# A nanobody against a putative pre-16S rRNA nuclease

The starting design was a 118-residue nanobody (VHH) directed at a bacterial putative pre-16S rRNA nuclease. Every structure and binding outcome here was predicted by computation, and none was measured in an experiment.

Target sequence: MGILAIDFGLKRIGIAGSDDLGIASHPVKLLFNDSKEEYFDDILSIIGEREPDLILVGLPIKDDGRLKIQTDIENFAKKLMKLTSIKVTYWNENFTSKEADEILIKMNVSRKKRKSFQDMLAACLIIDSYLRSQK

Starting design: QVQLQESGGGLVQAGGSLRLSCAASGSISSRSWMGWYRQAPGKEREFVAAISRGSIILYADSVKGRFTISRDNAKNTVYLQMNSLKPEDTAVYYCAVILVGRGKPNYWGQGTQVTVSS

Co-folded model of the target and the binder:
């Protein structure tokens, strides 16, 4: 079962994929989120090349129930669903983002390096979190 | 309690290769990461590489393309293949187990010396 995970952010979009056995995750690509939505061409190319069975879109939830990017994520996912026949499912990203921060802090990575790792690591952790839930 | 034993350090000429190993004894969480850090004389300990149990890998920029980290989960052992070594890679290399979770400490090895001569 091939899985593709998308961490859709305000400025950057992290893409990760599973191995052929669905055991492990790896980073695939980091894309820029711009107003022209040119990232759709790249995402569709990745989907065509990898042929996943499932696409996970990270959906973070704020503590106060308001999330400025949630509408953007939902619009992205709805448009993606129209462009591909592959199943698209939301996955709770809040714990993956917190887990990514905790890992990088415990690694004692510099503050600058933590920012550069976080987008790709968060996308990988979406897949890892999904795989743990299937047990 | 986790105990870490590094091996494979030594003296090597610039351009050469070394392979470090680190075996962990004791019970290790399935969410653990294993990694390598290094400390040159007079400098702070710095991150080199880490690998998750599920094979997610992170490298410091200074070693990308030259070093390869790998992990044998059955043996609780992490390896660092160091190629194209440079004099600035000279340091004590420490193995670490990074435990994700509140209040859990990281575990460190005693370190192994890597010396790269020009």

Residues are numbered sequentially along each chain, without an antibody numbering scheme.

The nanobody sat against a largely helical surface. Its W33, Y37, A50, L58 and I98 surrounded target M107, with W33 also reaching target I103 and L121. In CDR2, I56 lay against target C124, L125 and D128. CDR3 hydrogen-bonded to target E102 and K106 and placed V100 on target I103, while R31 in CDR1 formed a salt bridge with target E99.

Each trial made substitutions in the best design so far, called the baseline, and was compared with it.

## Trial 1: S55V + L99N + V100I + K104E

With S55V in CDR2 and L99N + V100I + K104E in CDR3, the design ranked about level with the baseline, which stayed in place. Valine rested on target A24, where serine had only grazed A24 and S25, and the larger I100 reached target K106 as well as I103. Binder positions 99 and 104 kept their hydrogen bonds to target K106. These came from the binder's backbone, so they could survive a change of side chain.

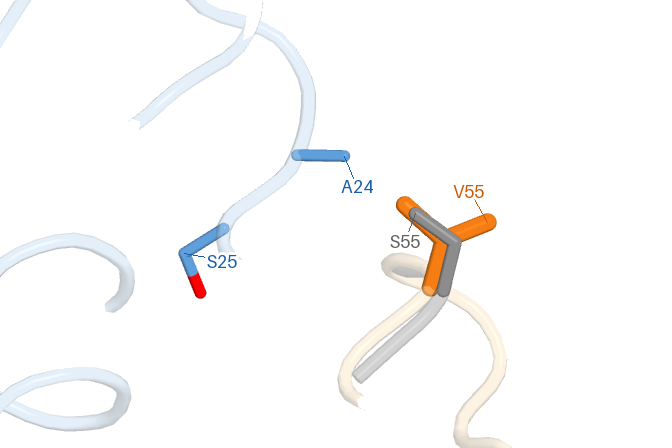
S55V beside target A24 and S25, with the old side chain gray, the new one orange and target residues blue. In every panel, a dashed line is a polar contact in that particular model; the text goes by what most predictions agree on, which may be fewer bonds.

## Trial 2: G54D + I56S + L58V + L99F

G54D + I56S + L58V + L99F scored far below the baseline, and the nanobody could not be placed reliably. Binder I56 had covered target C124, L125 and D128, and binder L58 had met target M107 and L121. Shrinking both plausibly stripped CDR2 of hydrophobic contact, although the other substitutions may have contributed.

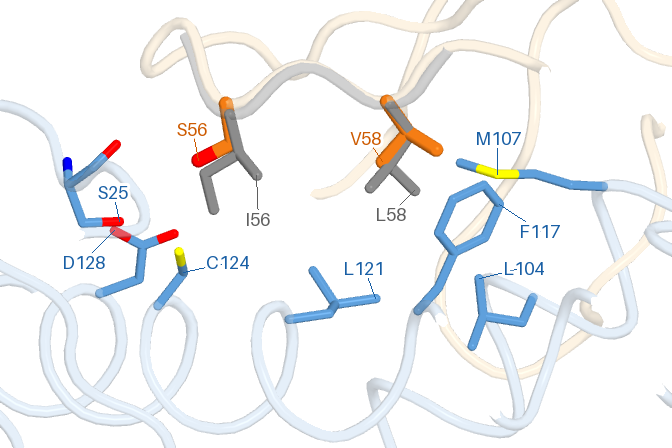
L58V and I56S, overlaid on the earlier pose, near target M107, L121 and C124.

## Trial 3: V100I + K104L

The CDR3 pair V100I + K104L ranked higher and became the baseline. Valine had touched only target I103, whereas isoleucine, one carbon larger, also met E102 and K106. Charged residues have nonpolar stems that can accommodate such a neighbor. Binder L104 kept the backbone hydrogen bond to target K106 while removing a positive charge near it. Either change may have helped, though V100I had brought no net gain with its partners in trial 1.

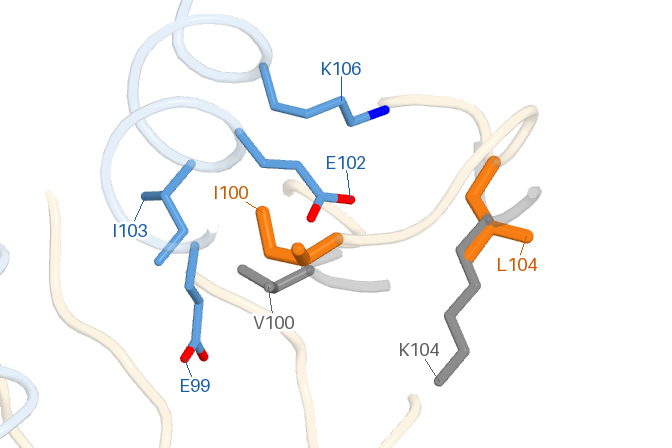
V100I and K104L with target E102, I103 and K106.

## Trial 4: L99Q + N106E

After L99Q + N106E, also in CDR3, the design scored below the baseline. Binder N106 had hydrogen-bonded to both the backbone and side chain of target K106, but glutamate hardly reached that residue. Binder Q99 kept its backbone bond to the lysine, while binder L104 lost its own and G101 gained one. Unlike asparagine, a charged glutamate side chain cannot donate a hydrogen bond, which may explain why an opposite charge was not enough.

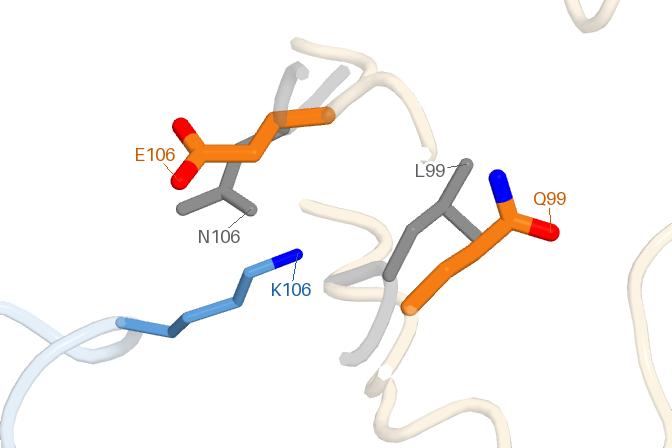
N106E and L99Q around target K106.

## Trial 5: I57L

The single CDR2 substitution I57L scored far above the baseline and was carried forward. The backbone-to-backbone hydrogen bond with target S25, a strand residue, remained, and leucine added contact with target A24. Elsewhere, framework F47 came to rest on target V109. Leucine branches one carbon farther from the backbone than isoleucine does, which may have let CDR2 settle more comfortably along the strand.

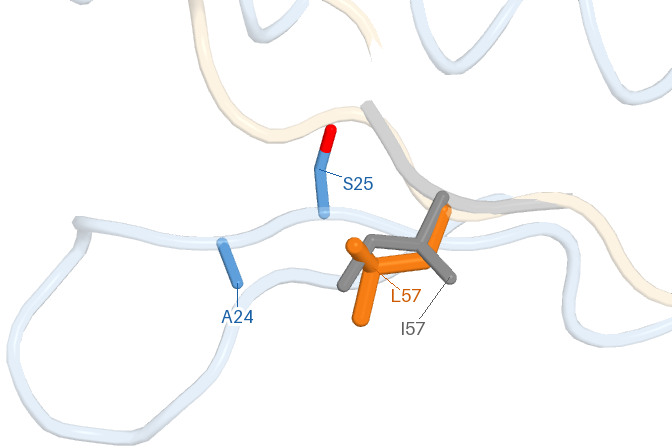
I57L next to target A24 and S25.

## Trial 6: Y59E + I100F

Y59E + I100F ranked far lower, and the nanobody adopted a different pose. In CDR3, I100 had lain on target I103 and K106. Phenylalanine instead hydrogen-bonded through its backbone to target S25 and lay against H26, P27, L121 and C124, in territory previously held by CDR2. Binder position 59 remained marginal, moving from target F117 toward N108 and V109. The ring may have been too bulky for the original site, but its effect cannot be separated from that of the new charge.

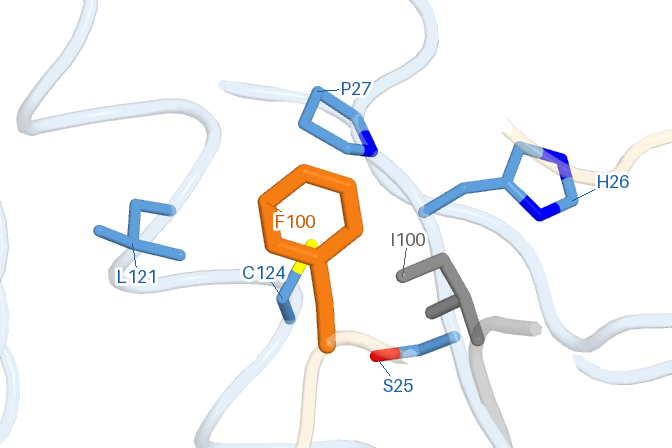
I100F near target S25, H26, P27, L121 and C124, with the old binder overlaid on the new pose.

## Trial 7: L57P + L58I

The variant carrying L57P + L58I scored far below the baseline and had no dependable placement. Binder L57 had paired its backbone with target S25, and binder L58 had contacted target P27, M107 and L121. Proline lacks an amide hydrogen and restricts backbone shape, so disrupted strand pairing is a likely cause, possibly compounded by the reshaped neighbor.

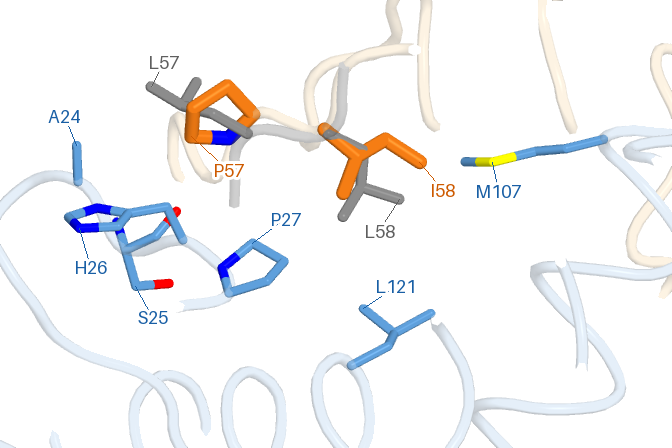
L57P and L58I, overlaid on the earlier pose, with target A24, S25, P27, M107 and L121.

## Trial 8: S55G + I56K + I98V + N106T

Together, S55G + I56K + I98V + N106T ranked far lower, leaving the pose uncertain. All the replaced residues had been in contact: S55 with target A24 and S25, I56 with the target helix around C124, and I98 and N106 with target K106. Lysine on a partly hydrophobic patch is one suspect, but CDR2 and CDR3 were disturbed at once.

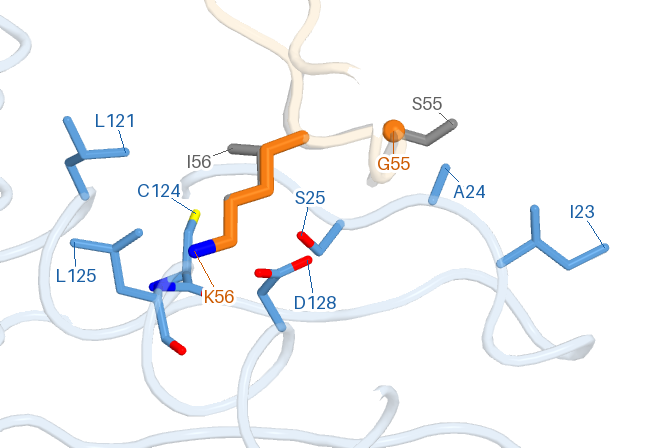
I56K and S55G, superimposed on the earlier pose, near target A24, S25, C124, L125 and D128.

## Trial 9: I56R

I56R alone scored far below the baseline, and no trustworthy pose emerged. Arginine might seem a natural partner for target D128, but isoleucine had also covered target C124 and L125. The patch appears to need compact nonpolar contact more than a complementary charge.

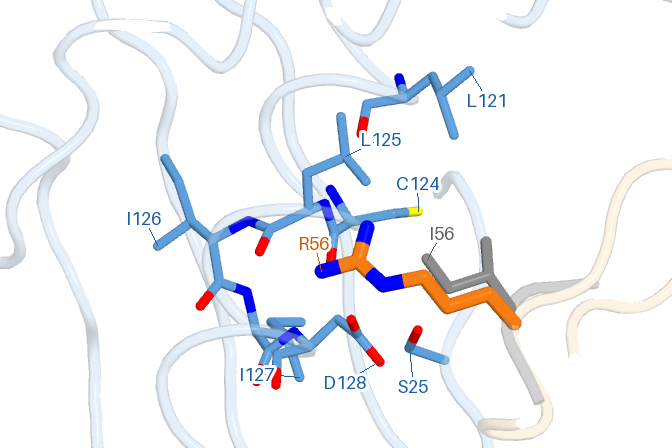
I56R, overlaid on the earlier pose, facing target C124, L125 and D128.

## Trial 10: W33M + Y59E

With W33M + Y59E, the design ranked far lower and sat differently on the target. The CDR1 tryptophan had spanned target I103, M107 and L121, whereas methionine met P27. Binder E59 only brushed target V109. Losing the broad ring could have undone the center of the interface. However, Y59E was also present when the pose changed in trial 6, so it may matter despite its faint contacts.

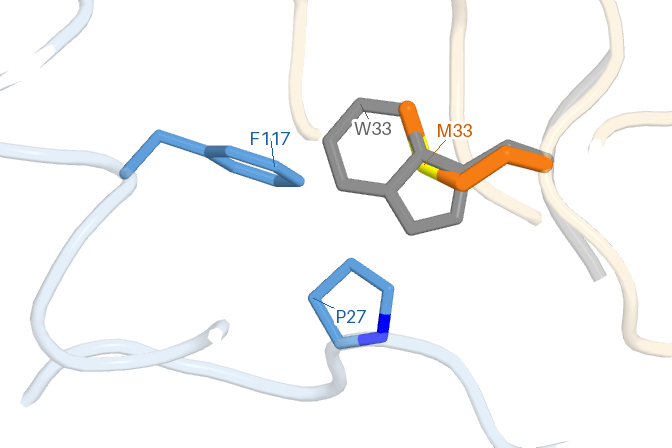
W33M with target P27 and F117, the old binder being superimposed on the new pose.

## Trial 11: S55R + I56V

S55R + I56V scored below the baseline. Arginine preserved the contact with target A24 and the backbone bond to S25. Valine still met target C124 and D128 but no longer L125, and binder F47 lost target V109. The shorter side chain may have covered the helix less fully, though arginine could share the responsibility.

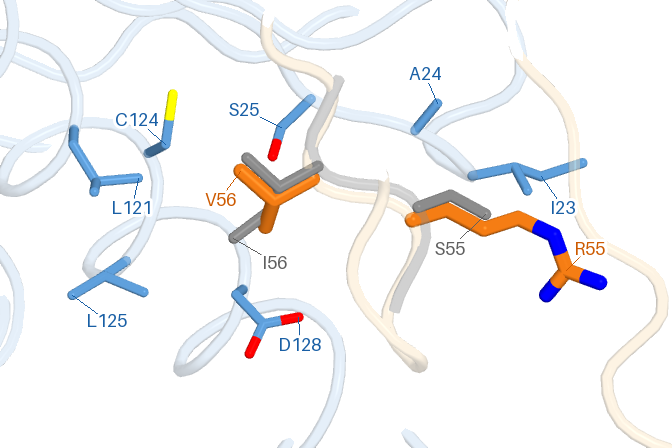
I56V and S55R with target A24, S25, C124, L125 and D128.

## Trial 12: R53H

R53H left the ranking essentially unchanged, and the baseline was retained. Neither arginine nor histidine made lasting contact with the target, consistent with a CDR2 position outside the interface.

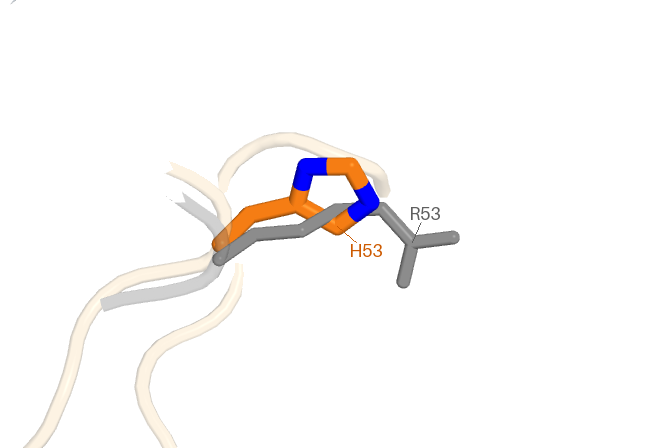
R53H, with no target residue near enough to be drawn.

## Trial 13: L58F

The L58F variant ranked lower than the baseline. Phenylalanine kept target P27 and M107 and reached target L104 and F117, but it gave up L121, and binder F47 parted from target V109. The ring probably shifted the fit around a site better matched to leucine. Reaching new residues did not make a better interface.

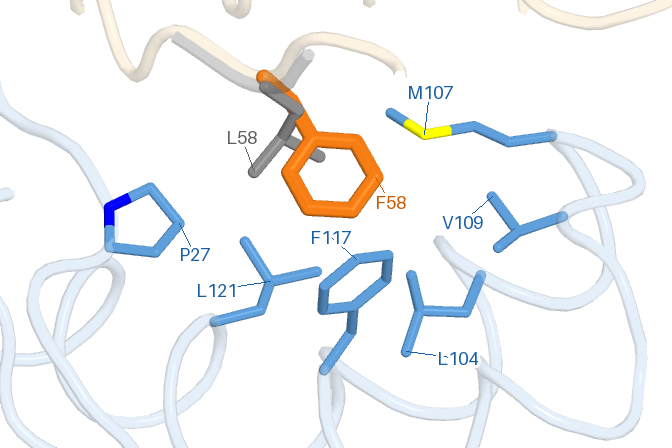
L58F among target P27, L104, M107, F117 and L121.

## Trial 14: S55T + I56F

S55T + I56F scored far below the baseline, with no reliable arrangement on the target. Phenylalanine is hydrophobic, but may have been too large for the place isoleucine occupied against target C124, L125 and D128. Threonine also introduced a branch beside the backbone bond to target S25, so the cause remains unresolved.

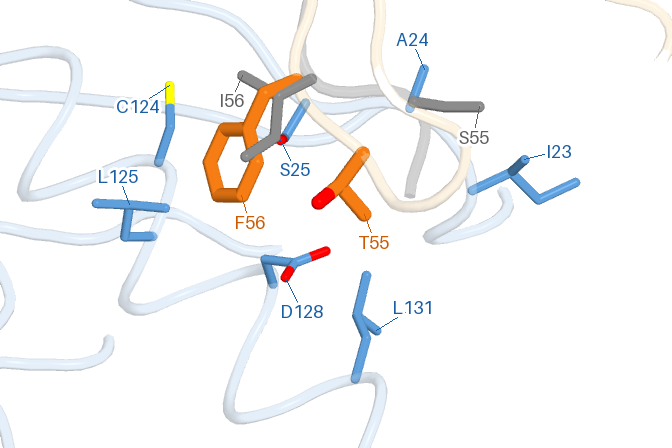
I56F and S55T, overlaid on the earlier pose, near target S25, C124, L125 and D128.

## Trial 15: L58I + L104V

Combining L58I + L104V gave a design that ranked lower. Isoleucine held target M107 and L121 but lost P27, and binder I98 slipped off target M107. Binder V104 kept its backbone bond to target K106. Both new side chains branch close to the backbone, and the missing P27 contact suggests that shape mattered at binder position 58 even at constant size.

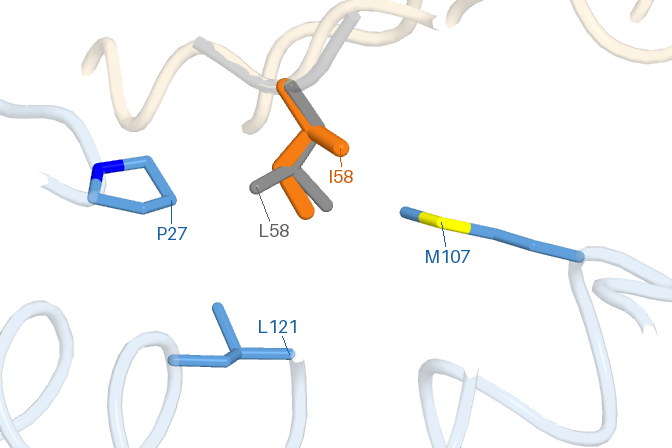
L58I with target P27, M107 and L121.

## Trial 16: G54Y

On its own, G54Y scored far below the baseline. Glycine had skimmed target I23 and D128, while tyrosine leaned on target R132. That contact does not explain the drop. Glycine may have allowed a CDR2 turn or a close approach that tyrosine hindered.

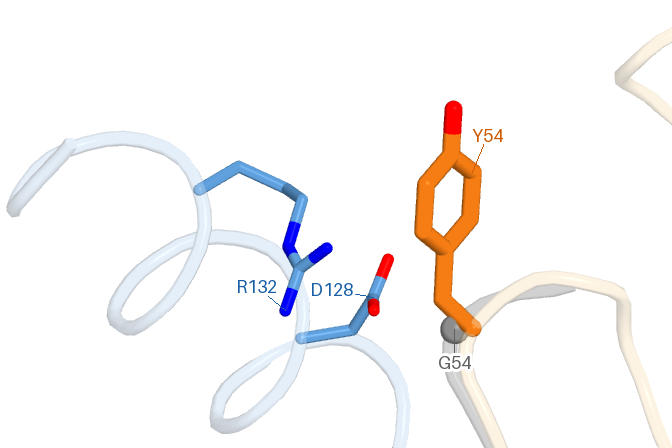
G54Y near target D128 and R132.

## Trial 17: R53H + S55L + L99N + R102P

R53H + S55L + L99N + R102P scored above the baseline and replaced it. Binder L55 kept serine's contacts with target A24 and S25, and binder N99 kept the backbone bond to target K106. Binder positions 53 and 102 had no stable contact before or after, so the contacts offer no clear explanation. Leucine might cover target A24 better, or proline might stiffen CDR3, but only R53H had been tested alone, and it was neutral.

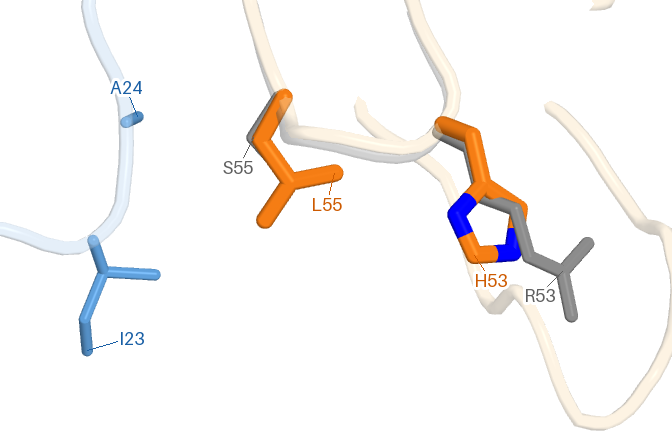
S55L and R53H with target I23 and A24.

## The final design and what the target wants

The design from trial 17 was the best overall and ranked far higher than the start. It carried R53H + S55L + I57L + L99N + V100I + R102P + K104L, and its interface was predicted with confidence.

Final design: QVQLQESGGGLVQAGGSLRLSCAASGSISSRSWMGWYRQAPGKEREFVAAISHGLILLYADSVKGRFTISRDNAKNTVYLQMNSLKPEDTAVYYCAVINIGPGLPNYWGQGTQVTVSS

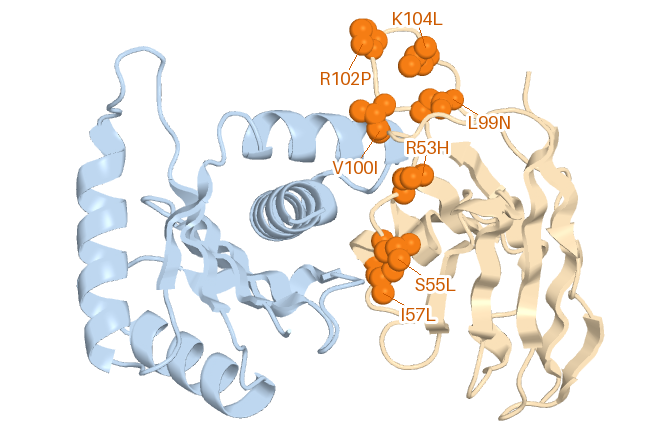
The final complex, with the target pale blue, the binder pale orange and side chains that differ from the start shown as orange spheres.

The predictions favor a hydrophobic center over target I103, M107 and L121, supplied by binder W33, A50, L58, I98 and I100. In the final model, the framework supported it: Y37 hydrogen-bonded to the backbone of target M107, F47 touched target V109, and D61 formed a salt bridge with target K113.

In CDR2, they favor backbone pairing with target S25 and leucines at binder positions 55 and 57 over target A24, with the clearest evidence for L57. Glycine was preferred at 54, isoleucine at 56 and leucine at 58. In CDR3, they favor hydrogen bonds around target K106, including those from the amide of binder N106. Binder positions 99 and 104 bonded through their backbones and did so with varied side chains.

The predictions argue most directly against tyrosine at binder position 54, arginine at 56 and phenylalanine at 58. Proline at 57, glutamate at 59 or 106, phenylalanine at 100 and methionine at 33 also look unfavorable, although they were tested only in combinations. Overall, the modelled target rewarded closely fitted aliphatic side chains and preserved backbone hydrogen bonds more than added rings or charges.